# Which mutations improve a nanobody against a bacterial polyketide cyclase/dehydrase and lipid transport protein?

The target is a bacterial protein annotated "Polyketide cyclase / dehydrase and lipid transport"; the sequence shown may be one domain of it.

Target sequence: MSCYNSVIVPAAIDDVWNEIRNFHRLDWGRPFITSVKAVGGLPGDCVGAKRVLNGAFEETLLDLDDANYSMQYSIDDGPEPVSQSSVSNYLGQIQLLPVTSDNTTFAQWMSEYTADDPQLVADFCNPIYAALLEALRDHFTAA

Starting nanobody (VHH) sequence: DVQLQASGGGSVQAGGSLRLSCVASQNNLGNYALGWYRQVPGSQRERVALILRSRIKYAGSVEGRFTISRDNAKNSIYLQMNNLKPEDSAVYYCRAASILDYWGQGTQVTVSS

Structures and outcomes here are all computed, not measured: they are what a structure prediction model leads us to expect, and real binding may differ.

## A33T + S98T

What happens when two small binder residues each become threonine? Residues are counted sequentially along each chain, not by an antibody scheme. A33, in CDR1, packs against the target's F124. S98, in CDR3, makes only light contact with the target's F57, P79, F124 and I128.

The variant ranks far worse, so the starting design remains the working design. The model no longer places the nanobody reliably, which leaves no new contacts to interpret. Threonine is bulkier than alanine or serine, so crowding is a possible cause, but the pair cannot say which position is responsible.

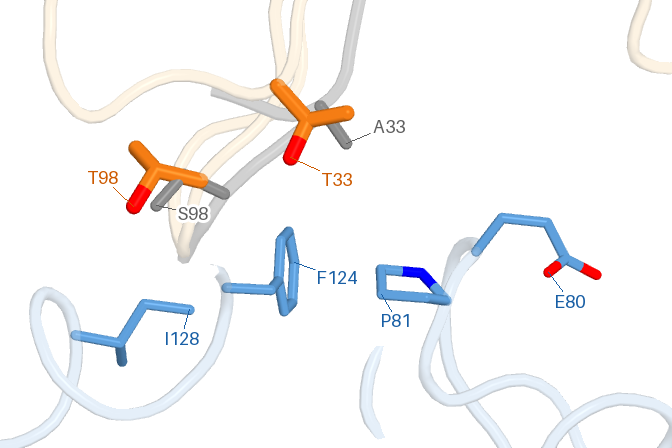
A33T and S98T near the target's E80, P81, F124 and I128, with the old side chains in gray, the new ones in orange and the target's residues in blue. In every panel, a dashed line is a polar contact in that particular model; the discussion ignores those that don't recur across predictions.

## S98M

And if S98 changes alone, to a long, flexible methionine? The serine still has the same light contacts with F57, P79, F124 and I128 on the target.

This single mutation is strongly disfavored by the calculation, and the working design keeps its serine. Again the predicted placement is unreliable. Because nothing else changes, the loss belongs to S98M itself. Methionine is hydrophobic, as are most of its neighbors here, so polarity is an unlikely culprit; its extra size probably is not accommodated.

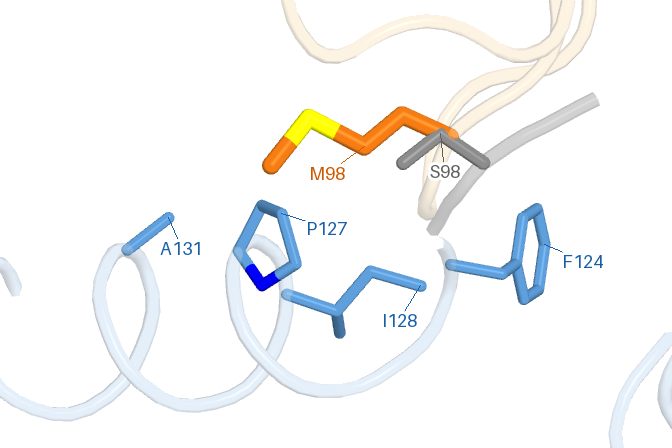
S98M near the target's F124, P127, I128 and A131.

## N31K + R53G

Can a new positive charge in CDR1 make up for one removed from CDR2? In the working design, N31 packs on the target's P127, while R53 forms a salt bridge with the target's D123. The variant puts lysine at 31 and glycine at 53.

It is predicted to be deleterious, and neither mutation is kept. K31 and G53 both lack a steady contact with the target, although the binder's R47 now also packs on E80. Glycine has no side chain with which to pair with D123, a likely part of the cost, but the two mutations are not separated.

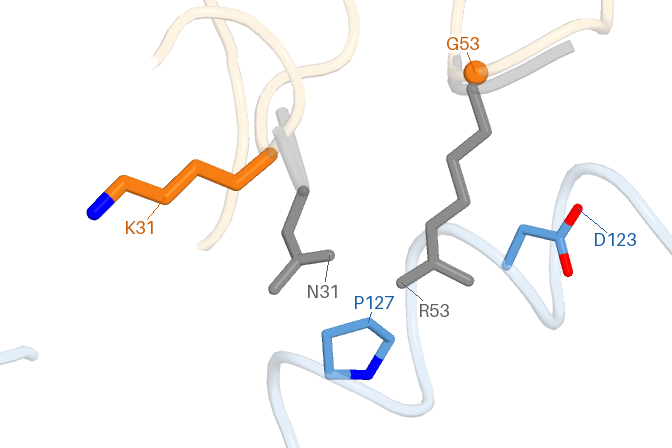
N31K and R53G near the target's D123 and P127.

## L52T + I99V + D101S

What do three smaller or more polar side chains do? L52, in CDR2, packs on the target's L120, D123 and F124. I99, in CDR3, packs on F32, I33, F57 and I128, and its backbone hydrogen-bonds to N54. D101, also in CDR3, only lightly meets A56 and P79.

By the score, the variant is inferior, and the working design is unchanged. T52 gains a hydrogen bond to D123 but no longer packs on F124. V99 keeps its backbone bond, yet packs on only F32 and I128. S101 has no steady contact. Elsewhere, the binder's S54 bonds to D123 and L100 packs on N54, while R53 loses its salt bridge. Reduced hydrophobic packing plausibly outweighs the added polar contacts.

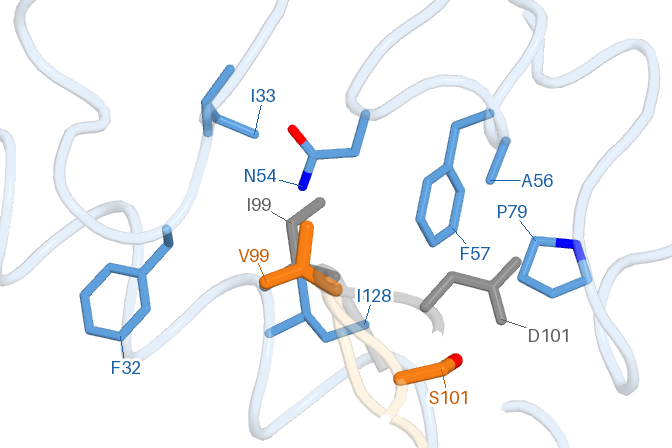
I99V and D101S near the target's F32, I33, N54, A56, F57, P79 and I128.

## R55N + R95Y + A97I

How much depends on two arginines and a small alanine? R55, in CDR2, forms a salt bridge with the target's D117 and packs on Q119 and L120. R95 and A97, both in CDR3, pack on P79. They become asparagine, tyrosine and isoleucine.

The variant is expected to be a much weaker binder, and none of the three is carried forward. The model finds no dependable pose. Asparagine is neutral and cannot replace the salt bridge to D117, which may contribute, but the blame cannot be divided among the three.

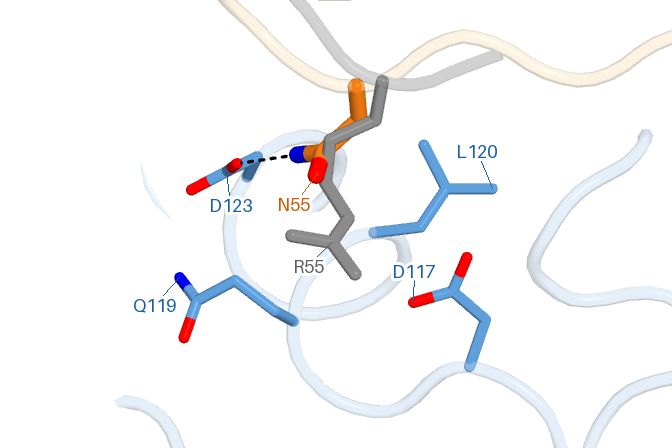
R55N near the target's D117, Q119, L120 and D123.

## A33V + R53K

Is a modest change at each of two positions tolerated? A33 packs on the target's F124, and R53 pairs with D123. Valine adds a little bulk at 33; lysine preserves the positive charge at 53.

The calculation disfavors this variant by a wide margin, so both original residues stay. V33 still packs on F124, but K53 has no steady contact with the target. Keeping the charge is evidently not enough to keep the salt bridge in this model. How much of the drop comes from valine remains open.

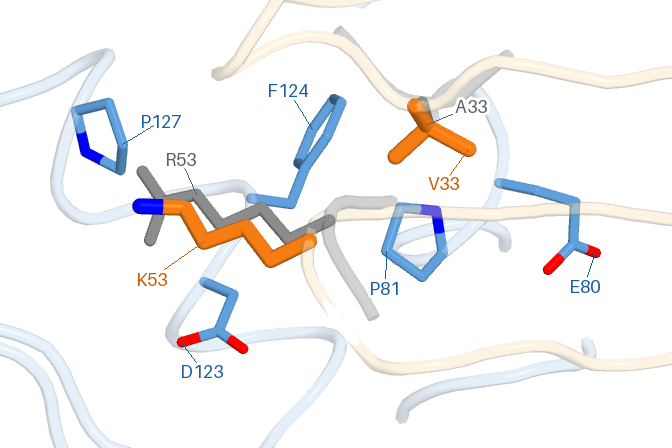
A33V and R53K near the target's E80, P81, D123, F124 and P127.

## L50F + I99V

Could a larger ring in CDR2 offset a trimmed side chain in CDR3? L50 lightly touches the target's E80, P81 and L120. I99 holds its hydrophobic site among F32, I33, F57 and I128, with its backbone bonded to N54.

The variant ranks far worse, and the working design stands. F50 does pack on L120, but V99 again loses I33 and F57, the whole pose shifts, and R53 gives up its salt bridge with D123. One gained contact seems poor compensation for that rearrangement, though either mutation could be driving it.

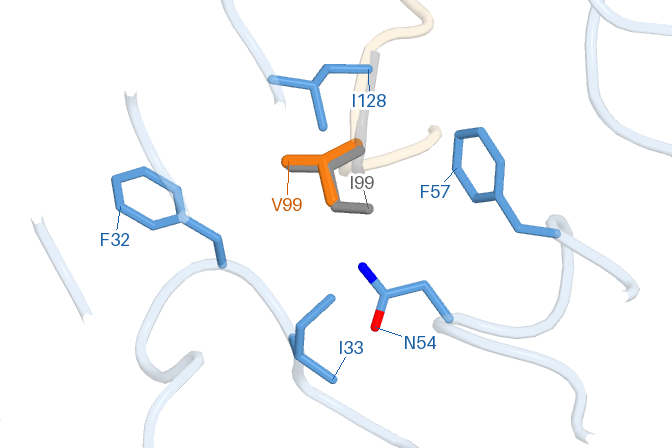
I99V near the target's F32, I33, N54, F57 and I128.

## R53Y + S98L + I99V

What if an aromatic replaces R53 while two neighbors in CDR3 turn hydrophobic or shrink? R53 has its salt bridge with the target's D123; S98 lightly touches F57, P79, F124 and I128; I99 packs beside it on F32, I33, F57 and I128 and bonds to N54 through its backbone.

This combination is predicted to be severely deleterious and is dropped. No trustworthy pose emerges. Tyrosine lacks the positive charge that pairs with D123, and leucine is much larger than serine; either could matter, and the variant cannot tell them apart.

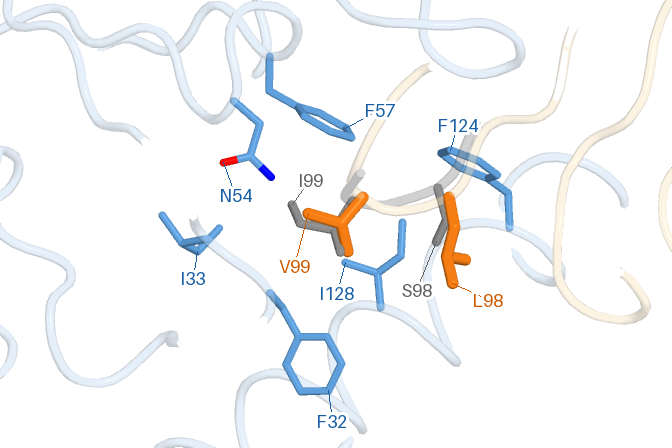
S98L and I99V near the target's F32, I33, N54, F57, F124 and I128.

## A33Y + R55L

Can a big aromatic at 33 pay for losing the charge at 55? A33 packs only on the target's F124. R55 pairs with D117 and packs on Q119 and L120.

The variant ranks worse, so the working design is not replaced. Y33 reaches P81 and L120 as well as F124, and L55 keeps only L120. Other binder residues adjust: K57 takes up a salt bridge with D117, Y37 hydrogen-bonds to E80 and L50 packs on L120, while L52 lets go of L120. More contacts at one position do not guarantee a better prediction. The lost charge at 55 may be part of the price.

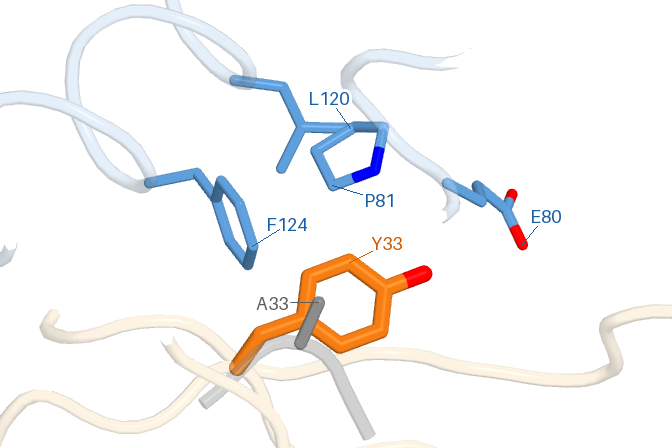
A33Y near the target's E80, P81, L120 and F124.

## L100I

Does the shape of a hydrophobic residue matter near the tip of the interface? L100, in CDR3, makes light contact with the target's F32, T34 and N54. Isoleucine has the same number of atoms, differently branched.

Alone, this mutation is inferior by the score, and L100 is retained. I100 still has only light contacts, now including P31. The contact list does not really explain the decline; it shows only that isoleucine wins no firmer packing.

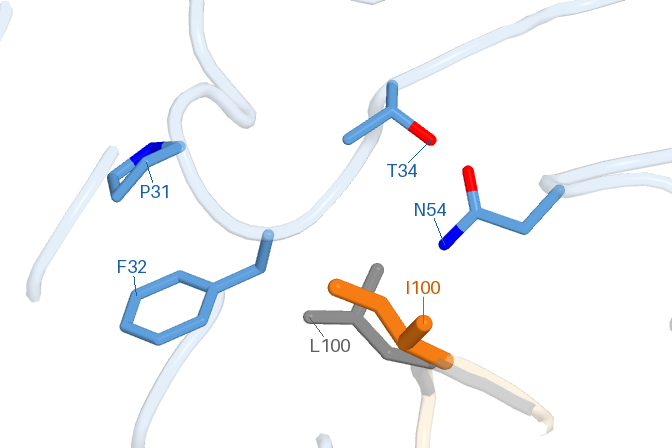
L100I near the target's P31, F32, T34 and N54.

## N31D + L100F

What about an aromatic at 100, paired with an acid at 31? N31 packs on the target's P127, and L100 has its light contacts with F32, T34 and N54.

This variant is favored by the calculation and becomes the working design, carrying both mutations. F100 packs properly on F32 and T34, D31 keeps its place on P127, and the binder's Y37 and R47 now pack on E80. The larger aromatic surface of phenylalanine is a reasonable explanation for the firmer packing, but the share owed to N31D is unknown.

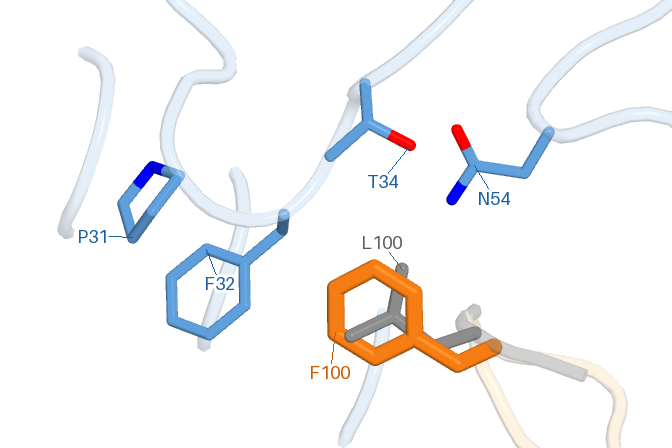
L100F near the target's P31, F32, T34 and N54.

## R53G + K57R + F100R

With F100 in place, what follows if it becomes arginine while CDR2 changes too? F100 packs on the target's F32 and T34. R53 now touches D123 and P127 only lightly, and K57 packs on L120.

The variant is expected to be a far weaker binder, and the working design remains. R57 does gain a salt bridge with D117, and R100's side chain hydrogen-bonds to the backbone of P31. G53 has no steady contact. Swapping an aromatic for a charged side chain gives up packing on F32 and T34, a likely cost, though three mutations share the result.

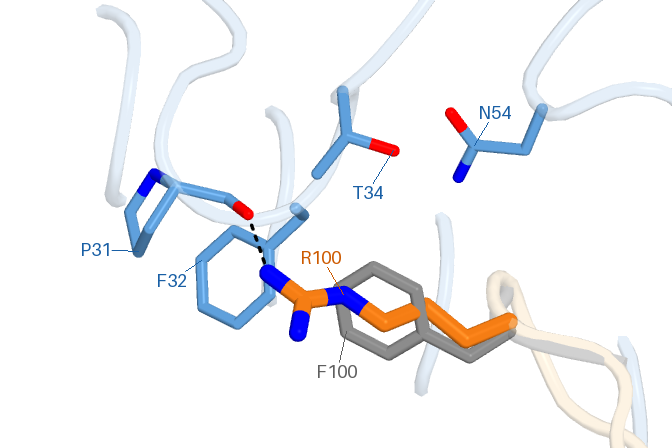
F100R near the target's P31, F32, T34 and N54.

## N28G + L34M + D101M

Can mutations at or beyond the edge of the interface matter? N28 and L34, both in CDR1, have no steady contact with the target. D101, in CDR3, packs on the target's A56.

By the score, this variant is superior, and all three mutations enter the working design. G28 and M34 still make no steady contact, and M101 only lightly touches A56 and P79. The changes appear elsewhere: L50 packs on P81 instead of E80, and K57 gains a salt bridge with E80 and a hydrogen bond to S86, while Y37 and R47 lose contacts with E80. These trades do not clearly explain the gain, nor which mutation brings it.

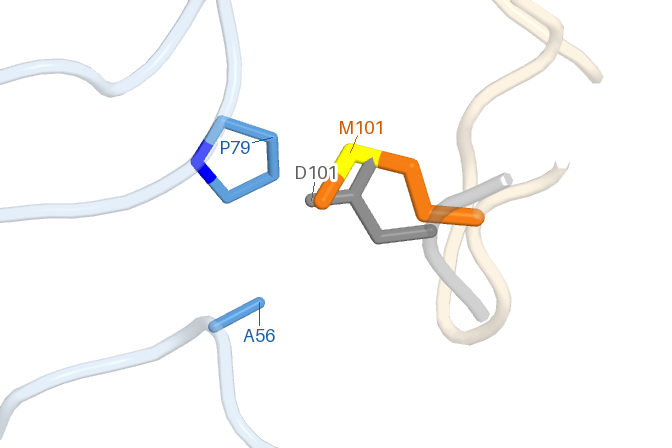
D101M near the target's A56 and P79.

## A33S + L52I

Are two conservative swaps safe where CDR1 and CDR2 meet the target? A33 packs on F124, and L52 packs on L120, D123 and F124.

No: the variant ranks far worse, and neither swap is kept. S33 still packs on F124, and I52 even adds P81. Yet L50 loses P81, and K57 loses both its salt bridge with E80 and its hydrogen bond to S86. Those losses may matter, but the contacts at the mutated positions themselves give no reason for so large a drop.

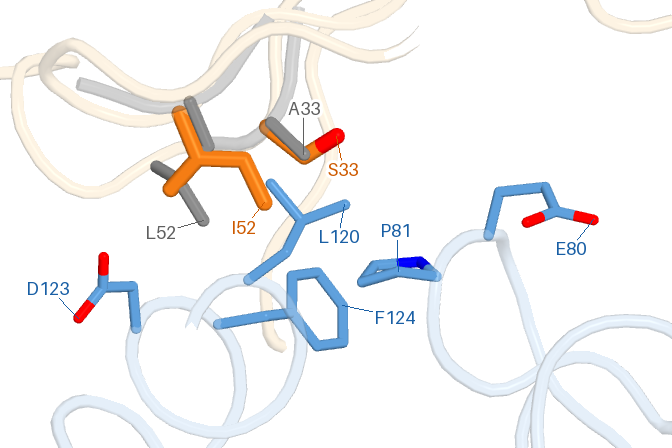
A33S and L52I near the target's E80, P81, L120, D123 and F124.

## S98N + I99R

What if the center of CDR3 becomes polar and charged? S98 lightly touches the target's F57, F124 and I128. I99 packs on F32, I33, F57 and I128, with its backbone bonded to N54.

The calculation disfavors this pair heavily, and the working design is untouched. The model cannot place the variant with any assurance. Arginine brings a charge into a largely hydrophobic site, a probable source of trouble, although S98N changes alongside it.

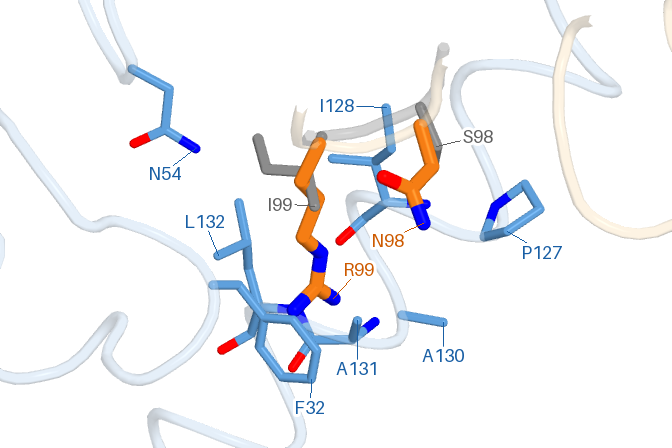
S98N and I99R, with the variant laid onto the earlier design's pose, near the target's F32, N54, P127, I128, A130, A131 and L132.

## L52N + A97V + S98A

And a polar residue at 52, with two small changes in CDR3? L52 packs on the target's L120, D123 and F124; A97 lightly touches F124; S98 lightly touches F57, F124 and I128.

The variant is predicted to be highly deleterious, so nothing is carried forward. Its pose is unreliable. Asparagine is a poor substitute for leucine's hydrophobic surface against L120 and F124, a plausible factor, but the other two mutations remain possible contributors.

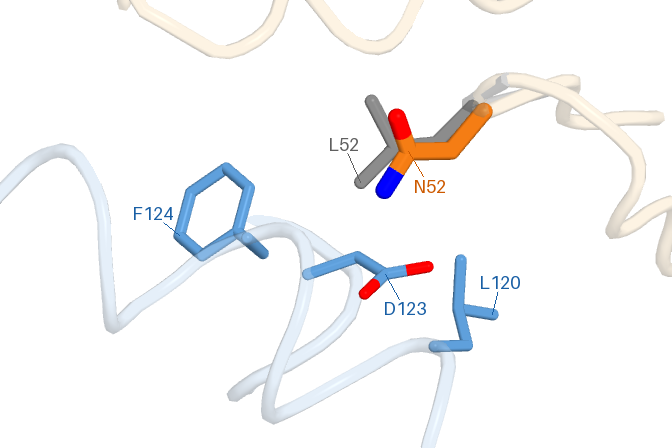
L52N, with the variant laid onto the earlier design's pose, near the target's L120, D123 and F124.

## L52V

Finally at this position, what does valine do on its own? L52 still packs on the target's L120, D123 and F124; valine is also hydrophobic but shorter.

The variant ranks better and becomes the working design. V52 packs on the same three target residues, while K57 loses its salt bridge with E80. The credit belongs to L52V, since it is the only mutation. Retained hydrophobic contact fits the result, but the contacts do not show why valine surpasses leucine.

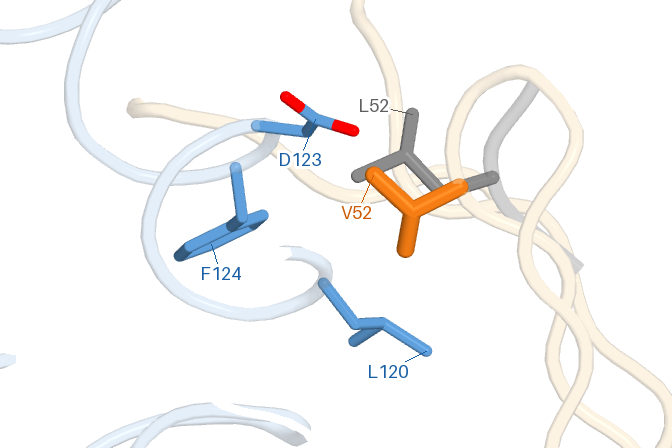
L52V near the target's L120, D123 and F124.

## The resulting design

Which design ranks best overall? It is the last one, carrying N28G, N31D, L34M, L52V, L100F and D101M, and it is predicted to be far better than the starting design.

Final nanobody sequence: DVQLQASGGGSVQAGGSLRLSCVASQNGLGDYAMGWYRQVPGSQRERVALIVRSRIKYAGSVEGRFTISRDNAKNSIYLQMNNLKPEDSAVYYCRAASIFMYWGQGTQVTVSS

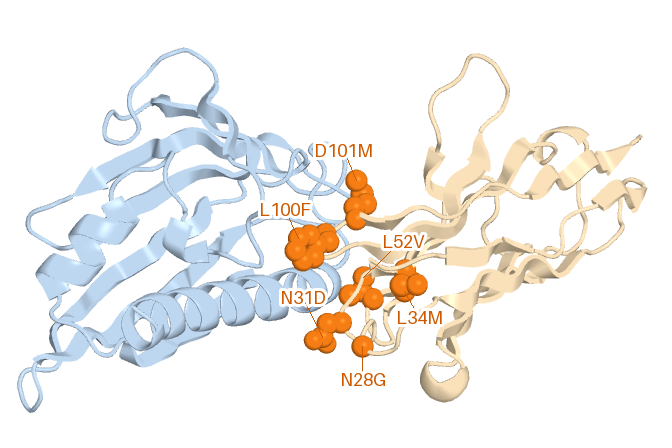
The whole final complex, with the target in pale blue, the binder in pale orange and the side chains that differ from the start as orange spheres.

## What does this target want from a binder?

The predictions favor a hydrophobic CDR3 anchor. I99 sits among the target's F32, I33, F57 and I128; every variant that changes it ranks worse, though always with other mutations. Beside it, position 100 favors an aromatic that packs on F32 and T34: isoleucine alone is disfavored, and arginine fares badly in company.

In CDR2, position 52 favors a compact hydrophobic side chain against L120 and F124. Valine is the one clear improvement; threonine, asparagine and isoleucine all appear in losing combinations. Nearby, the target's acids favor positive charge: R55 pairs with D117, R47 with E80, and K57 hydrogen-bonds to S86. Replacing R55 or R53 never helps, but neither is tested alone, and R53 ends up merely packing on D123.

Small residues are favored at 33 and 98. S98M fails by itself, and no other replacement at 98 succeeds in combination. At 33, even serine and valine occur only in losing variants, so alanine is the cautious choice. D31 packs on P127 and comes with a gain shared with F100.

What is best avoided, on these predictions, is bulk at 98, charge at 99 or 100, and the assumption that an extra contact means a better binder.